# Minibinder mutations against a 4Fe-4S ferredoxin-type protein

The target was a 4Fe-4S ferredoxin-type domain-containing protein from Oscillospiraceae.

Target sequence: MRTKTVEPITAEKLAGCGRCQKCSRGCPGHIDIPAMLEIYCKFQTGEKAALRPIKDFQKQGLPIYCIECGACTDHCPRHFDVRAAVKELAIQSMMQ

Starting binder sequence: SMSKSELIAIYLLVLELARIARKAKGKKLRLILLILEILLELVKQNKENPEKAEMLKDAIEIVIKRVEEKIKEEEEEEEN

Modelled complex:
């Protein structure tokens, strides 16, 4: 099966995030999306330990709670495509 | 019991069911709910990776809730 061609969100792109939380407020899984994007960016540099803080979000919303509804991208003023990042974090957290 | 890889496969299946459910109506939507409930029970019975199974259980319940809400909305539309 062909892998999805989605450009990773980088620290450079994330610097444009104003942390308005519109993405997180509409999330059915209650995911703190800006926090997950920071974790994702660190993980993309090869830092496996970047995933450790994910478990601390169990009372709020884990990446695996994402249902890929797309509301986060739709409500983001910058329209970051965060779904692929959150999905990868969900898979990686299952592998840990 | 299911391995981490099998749990991940179930997670991916749940995501596809959620995607399909967003466009589904009527009997198709109810079939998706039944499948989700079966997957939930399979995950609940998993002993091998209990922490991961608990995470997946919670994720499936979120999808089930959304599908149940959609069914309820559909039933209200039919009554009016």
């Amino acid at each position: 099966m062909r892998t999805k061609t989605v450009e990773p969100i980088t620290a450079e792109k994330l610097a444009g995030c104003g942390r308005c939380q519109k993405c997180s407020r509409g999330c059915p899984g209650h995911i703190d999306i800006p926090a997950m994007l920071e974790i994702y960016c660190k993980f993309q540099t090869g830092e496996k330990a970047a995933l450790r803080p994910i478990k601390d979000f169990q009372k709020q919303g884990l990446p695996i709670y994402c249902i890929e509804c797309g509301a986060c991208t739709d409500h983001c003023p910058r329209h970051f495509d965060v779904r692929a990042a959150v999905k990868e974090l969900a898979i990686q957290s299952m592998m840990q | 019991s299911m391995s981490k890889s099998e749990l991940i496969a179930i997670y991916l299946l749940v995501l596809e069911l959620a995607r399909i459910a967003r466009k589904a109506k009527g009997k198709k939507l109810r079939l998706i709910l039944l499948i989700l409930e079966i997957l939930l029970e399979l995950v609940k019975q998993n002993k091998e990776n209990p922490e991961k199974a608990e995470m997946l259980k919670d994720a499936i319940e979120i999808v089930i809730k959304r599908v149940e809400e959609k069914i309820k909305e559909e039933e209200e539309e039919e009554e009016n």

None of these binders was made or assayed, so every structure and outcome is a computed prediction.

## 1. Position 59

Mutating A to K at position 59, in the binder's third helix, ranked the candidate below the starting design, which remained the reference. A59 had packed against target I64 and Y65, whereas the mutant could not be placed reliably. This largely nonpolar patch probably accommodated a charge poorly.

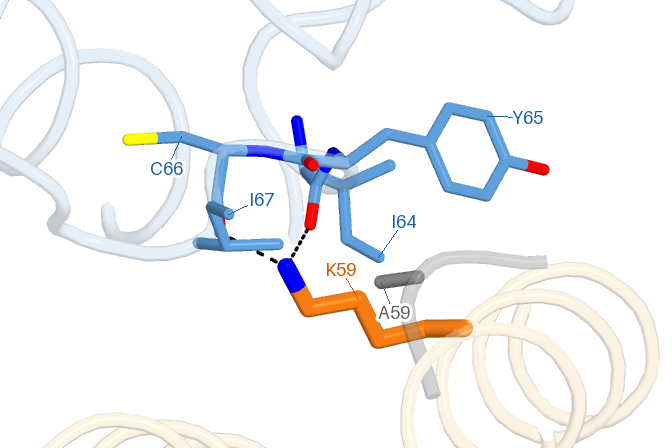
A to K at position 59 beside target I64 and Y65, with the old side chain gray, the new one orange and the target blue. Only one of the repeated predictions is pictured each time, with dashes for its possible hydrogen bonds; the text follows the consensus of the predictions, so the two can differ.

## 2. Position 55

With M to F at position 55, in helix 3, predicted affinity fell sharply. The flexible methionine had rested on target L62 and I64, and no dependable binding mode emerged with phenylalanine. Both are hydrophobic, so the ring's bulk and rigidity were the likelier problem.

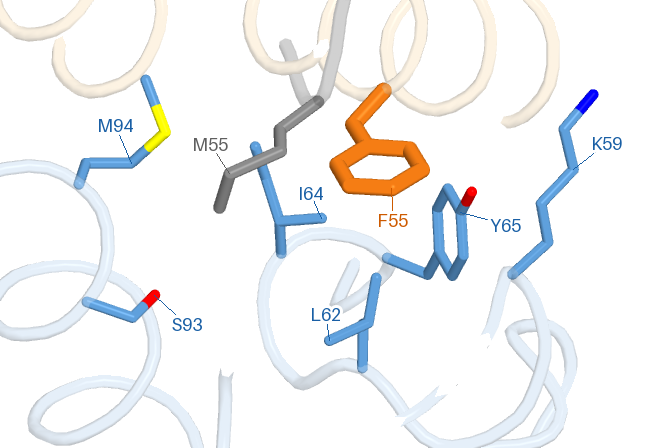
M to F at position 55, near target L62 and I64.

## 3. Position 11

The candidate carrying Y to E at position 11, in helix 1, ranked far lower. The tyrosine had covered target I64 and A90, and without it the complex became uncertain. Glutamate presumably sacrificed broad aromatic packing while bringing charge onto a hydrophobic surface.

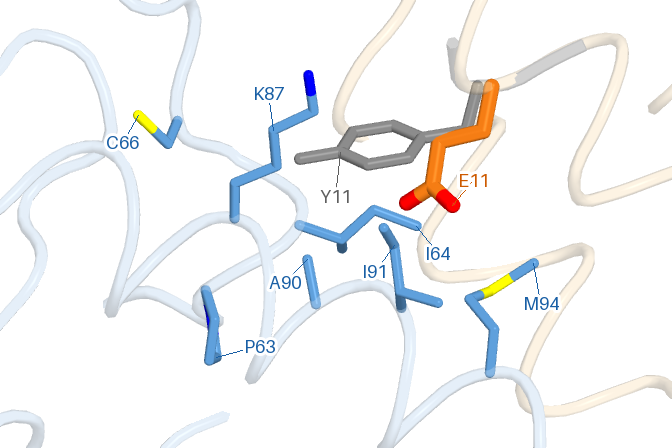
Y to E at position 11, overlaid on the earlier design's pose, with target I64 and A90.

## 4. Positions 55, 59 and 63

Three helix 3 mutations, M to D at position 55, A to M at position 59 and V to L at position 63, raised predicted affinity and gave a new reference. D55 still touched target L62 and I64, M59 kept the contacts with I64 and Y65, and L63 packed against I67, which valine had only grazed. Binder Y11 gained target M94 as binder L7 lost it, and binder I62 reached target P28.

Longer nonpolar side chains may have filled the interface better, although no single mutation could be credited. That methionine was accepted at position 59 suggested that lysine's difficulty had been charge rather than length.

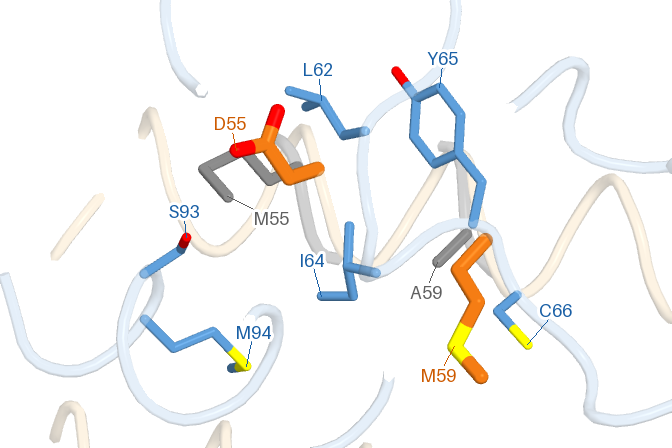
M to D at position 55 and A to M at position 59, against target L62, I64 and Y65.

## 5. Position 57

Changing K to A at position 57, in helix 3, ranked higher, and this candidate became the reference. Neither residue touched the target consistently. Binder I8 picked up target M95, while binder E54 and D58 lost salt bridges to target K59. These shifts did not readily explain the gain; alanine's preference for helices may have contributed.

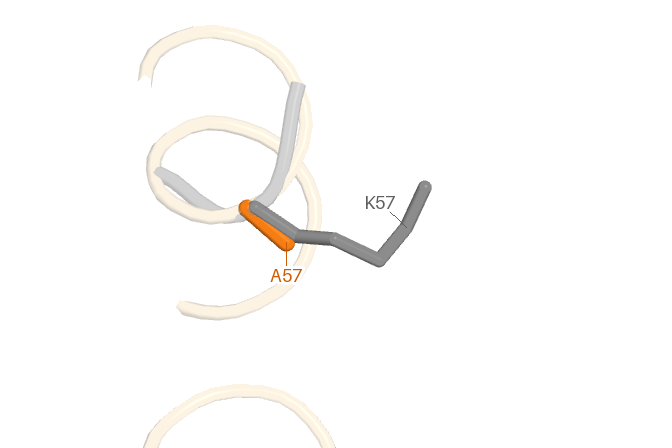
K to A at position 57, with no target residue close enough to draw.

## 6. Positions 15, 55 and 62

Predicted affinity fell steeply when L to E at position 15 was combined with D to A at position 55 and I to M at position 62. In the reference, L15 on helix 1 lay against target I67, E68 and K87; on helix 3, D55 met target L62, and I62 met P28 and Y65. The candidate had no reliable placement. Repulsion between the new glutamate and target E68 was one possible cause, though none was isolated.

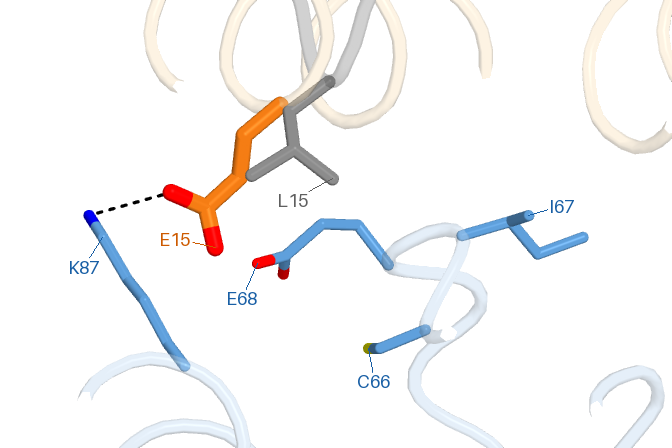
L to E at position 15, beside target I67, E68 and K87.

## 7. Position 66

Replacing R with E at position 66, in helix 3, lowered the ranking. Arginine had only brushed target P28, I67 and C69, and glutamate actually packed against P28 and I67, so the contacts did not explain the decline. A positive charge may have suited the vicinity of target E68 better.

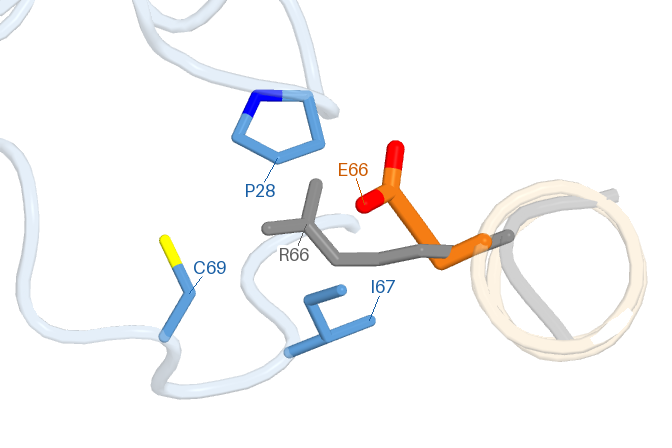
R to E at position 66, near target P28, I67 and C69.

## 8. Position 15

On its own, L to F at position 15 produced a large fall in predicted affinity. Leucine's fit against target I67, E68 and K87 gave way to an uncertain complex. Together with the earlier glutamate candidate, this suggested that the site needed a nonpolar side chain of moderate size.

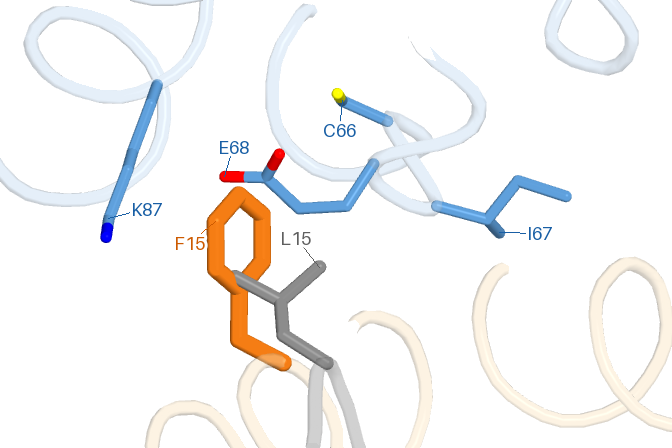
L to F at position 15, with target I67, E68 and K87.

## 9. Positions 4 and 18

Two helix 1 mutations, K to Y at position 4 and A to Y at position 18, ranked far below the reference. K4 had lain against target M95 and hydrogen-bonded to the Q96 backbone, while A18 had skimmed I67. No convincing arrangement was found for the mutant. Losing the lysine's bond or crowding the alanine's space could each have been responsible.

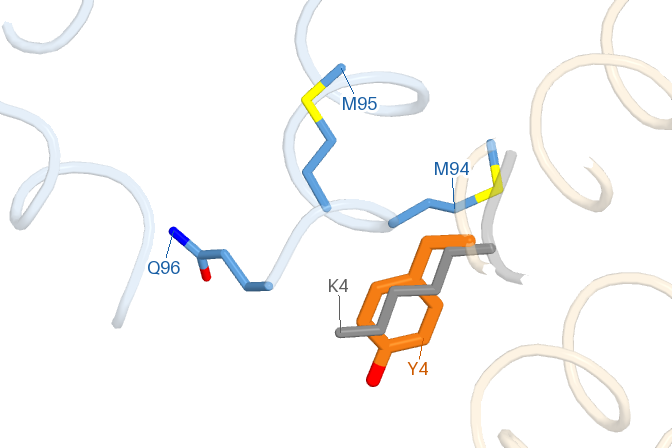
K to Y at position 4, next to target M95 and Q96.

## 10. Positions 8, 55 and 62

The combination of I to E at position 8, D to V at position 55 and I to M at position 62 also ranked much lower. I8, in helix 1, had packed against target M94 and M95, D55 against L62, and I62 against P28 and Y65; the mutant's position was unresolved. A charge facing the methionines was plausibly costly. However, this candidate and the sixth both replaced D55 and introduced M62, so those mutations also remained suspect.

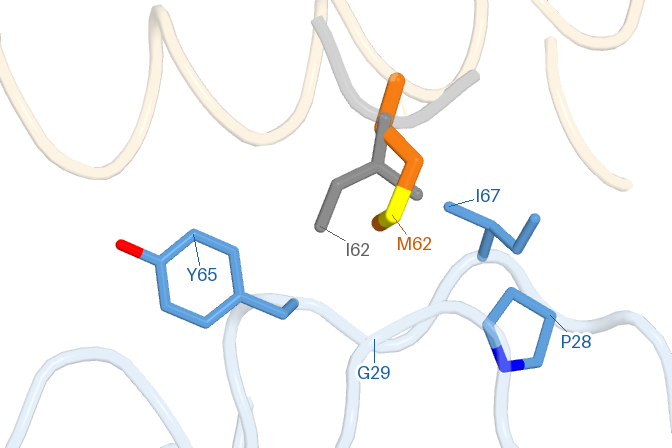
I to M at position 62, near target P28 and Y65.

## 11. Positions 58 and 78

Predicted affinity rose with D to N at position 58 and E to A at position 78, both in helix 3, and the pair entered the reference. N58 preserved aspartate's hydrogen bond and packing with target Y65. Position 78 made no lasting target contact, and binder I8 lost target M95. The contacts offered no clear explanation, although shedding negative charge at either position may have helped.

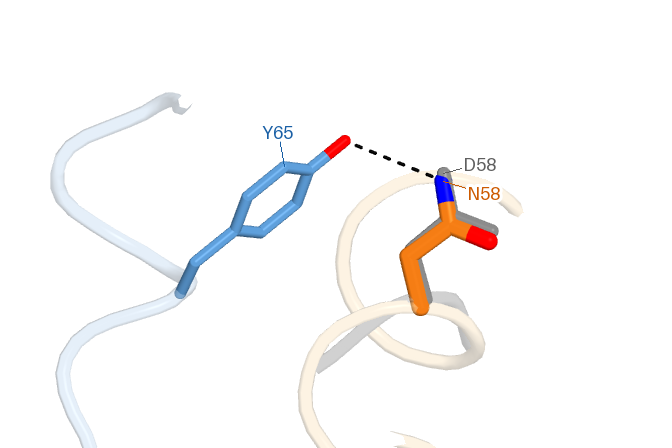
D to N at position 58, beside target Y65.

## 12. Positions 5, 25 and 47

S to A at position 5, with K to R at positions 25 and 47, left the ranking essentially unchanged, and the reference was retained. These sites, the first in helix 1 and the others in loops, did not engage the target before or after. Binder R66 lost its packing on target I67 at no evident cost.

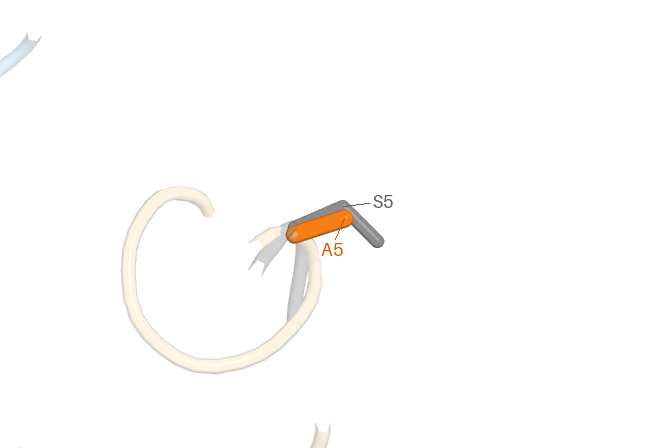
S to A at position 5, with no target residue within drawing range.

## 13. Position 49

A much lower rank followed N to Y at position 49, in the loop before helix 3. Neither side chain held a target contact, but nearby binder K52 lost its hydrogen bond to the backbone of target S93. Asparagine often stabilizes the start of a helix, so its replacement may have displaced K52.

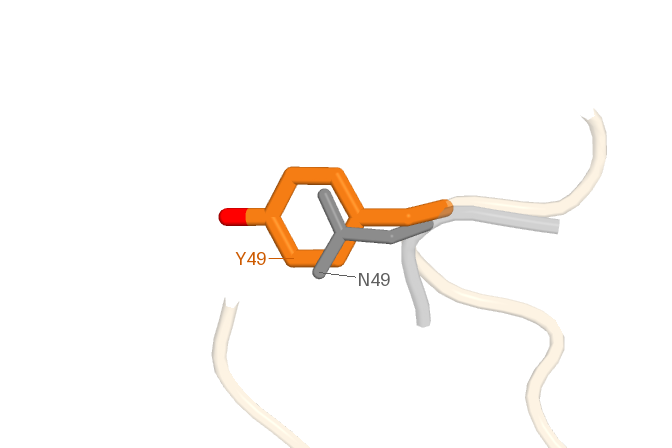
N to Y at position 49, with no target residue near enough to show.

## 14. Position 34

Predicted affinity fell with L to E at position 34, in helix 2. Neither residue engaged the target, so any effect was presumably indirect, perhaps a loosening of the binder's own hydrophobic packing.

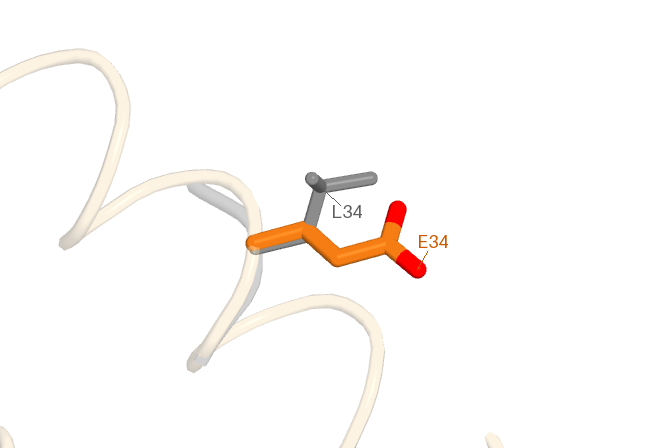
L to E at position 34, with no target residue close enough to include.

## 15. Positions 19, 46 and 51

Together, R to D at position 19, N to E at position 46 and E to K at position 51 lowered the ranking greatly. Position 19, in helix 1, and position 46, in a loop, remained without steady target contacts. K51, in helix 3, gained a hydrogen bond to target Q58, and binder M59 reached target I67. However, binder K52 again lost its bond to target S93, which may have outweighed these additions.

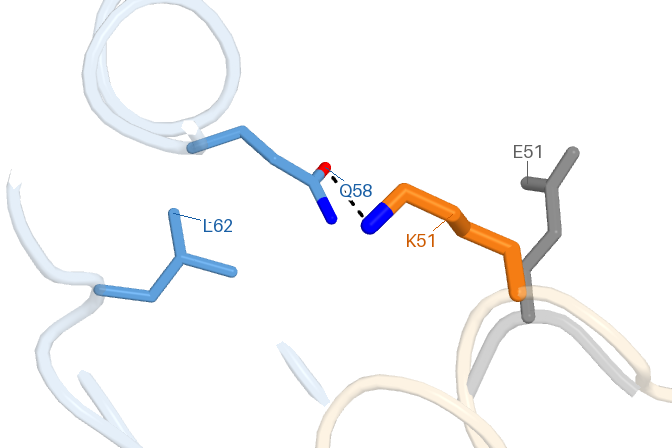
E to K at position 51, near target Q58 and L62.

## 16. Positions 28, 66 and 76

The candidate with K to R at position 28, R to H at position 66 and E to A at position 76 ranked lower. Position 28, in helix 2, and position 76, in helix 3, had no persistent target contacts, and H66 packed on target I67 as arginine had. The contacts left the result unexplained, though both replacements of R66 had reduced its positive charge.

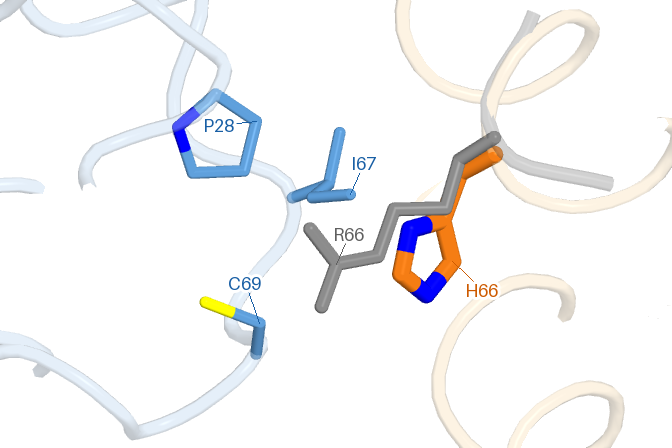
R to H at position 66, beside target P28, I67 and C69.

## What the predictions favored

The best design was candidate 11, which ranked far above the start and had a confidently modelled interface. It carried D55, A57, N58, M59, L63 and A78.

Final binder sequence: SMSKSELIAIYLLVLELARIARKAKGKKLRLILLILEILLELVKQNKENPEKAEDLANMIEILIKRVEEKIKEEEEEAEN

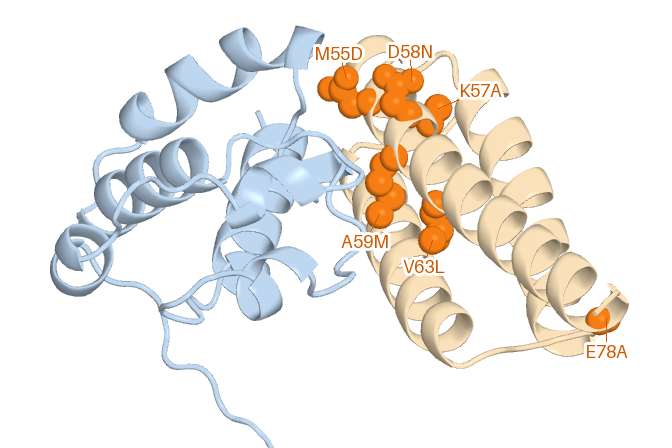
The final complex, with the target pale blue, the binder pale orange and side chains differing from the start as orange spheres.

The predictions favored a largely nonpolar face built from helices 1 and 3. On helix 1, an aromatic Y11 covered target I64, A90, I91 and M94, with aliphatic I8 on M94 and L15 against I67, E68 and K87. On helix 3, the uncharged L56, M59, I62 and L63 together covered target P28, I64, Y65 and I67, with a small D55 at L62 and arginine preferred at position 66.

Polar side chains supplied hydrogen bonds: binder K4 to the target backbone at Q96, R22 to that at I67 and E68, K52 to that at S93, and N58 to Y65.

The predictions disfavored phenylalanine at binder positions 15 and 55, lysine at 59, and glutamate at 11 and 66; evidence against glutamate at 8 and 15 came only from combinations. They also favored keeping binder L34 and N49, which probably supported the interface without touching the target.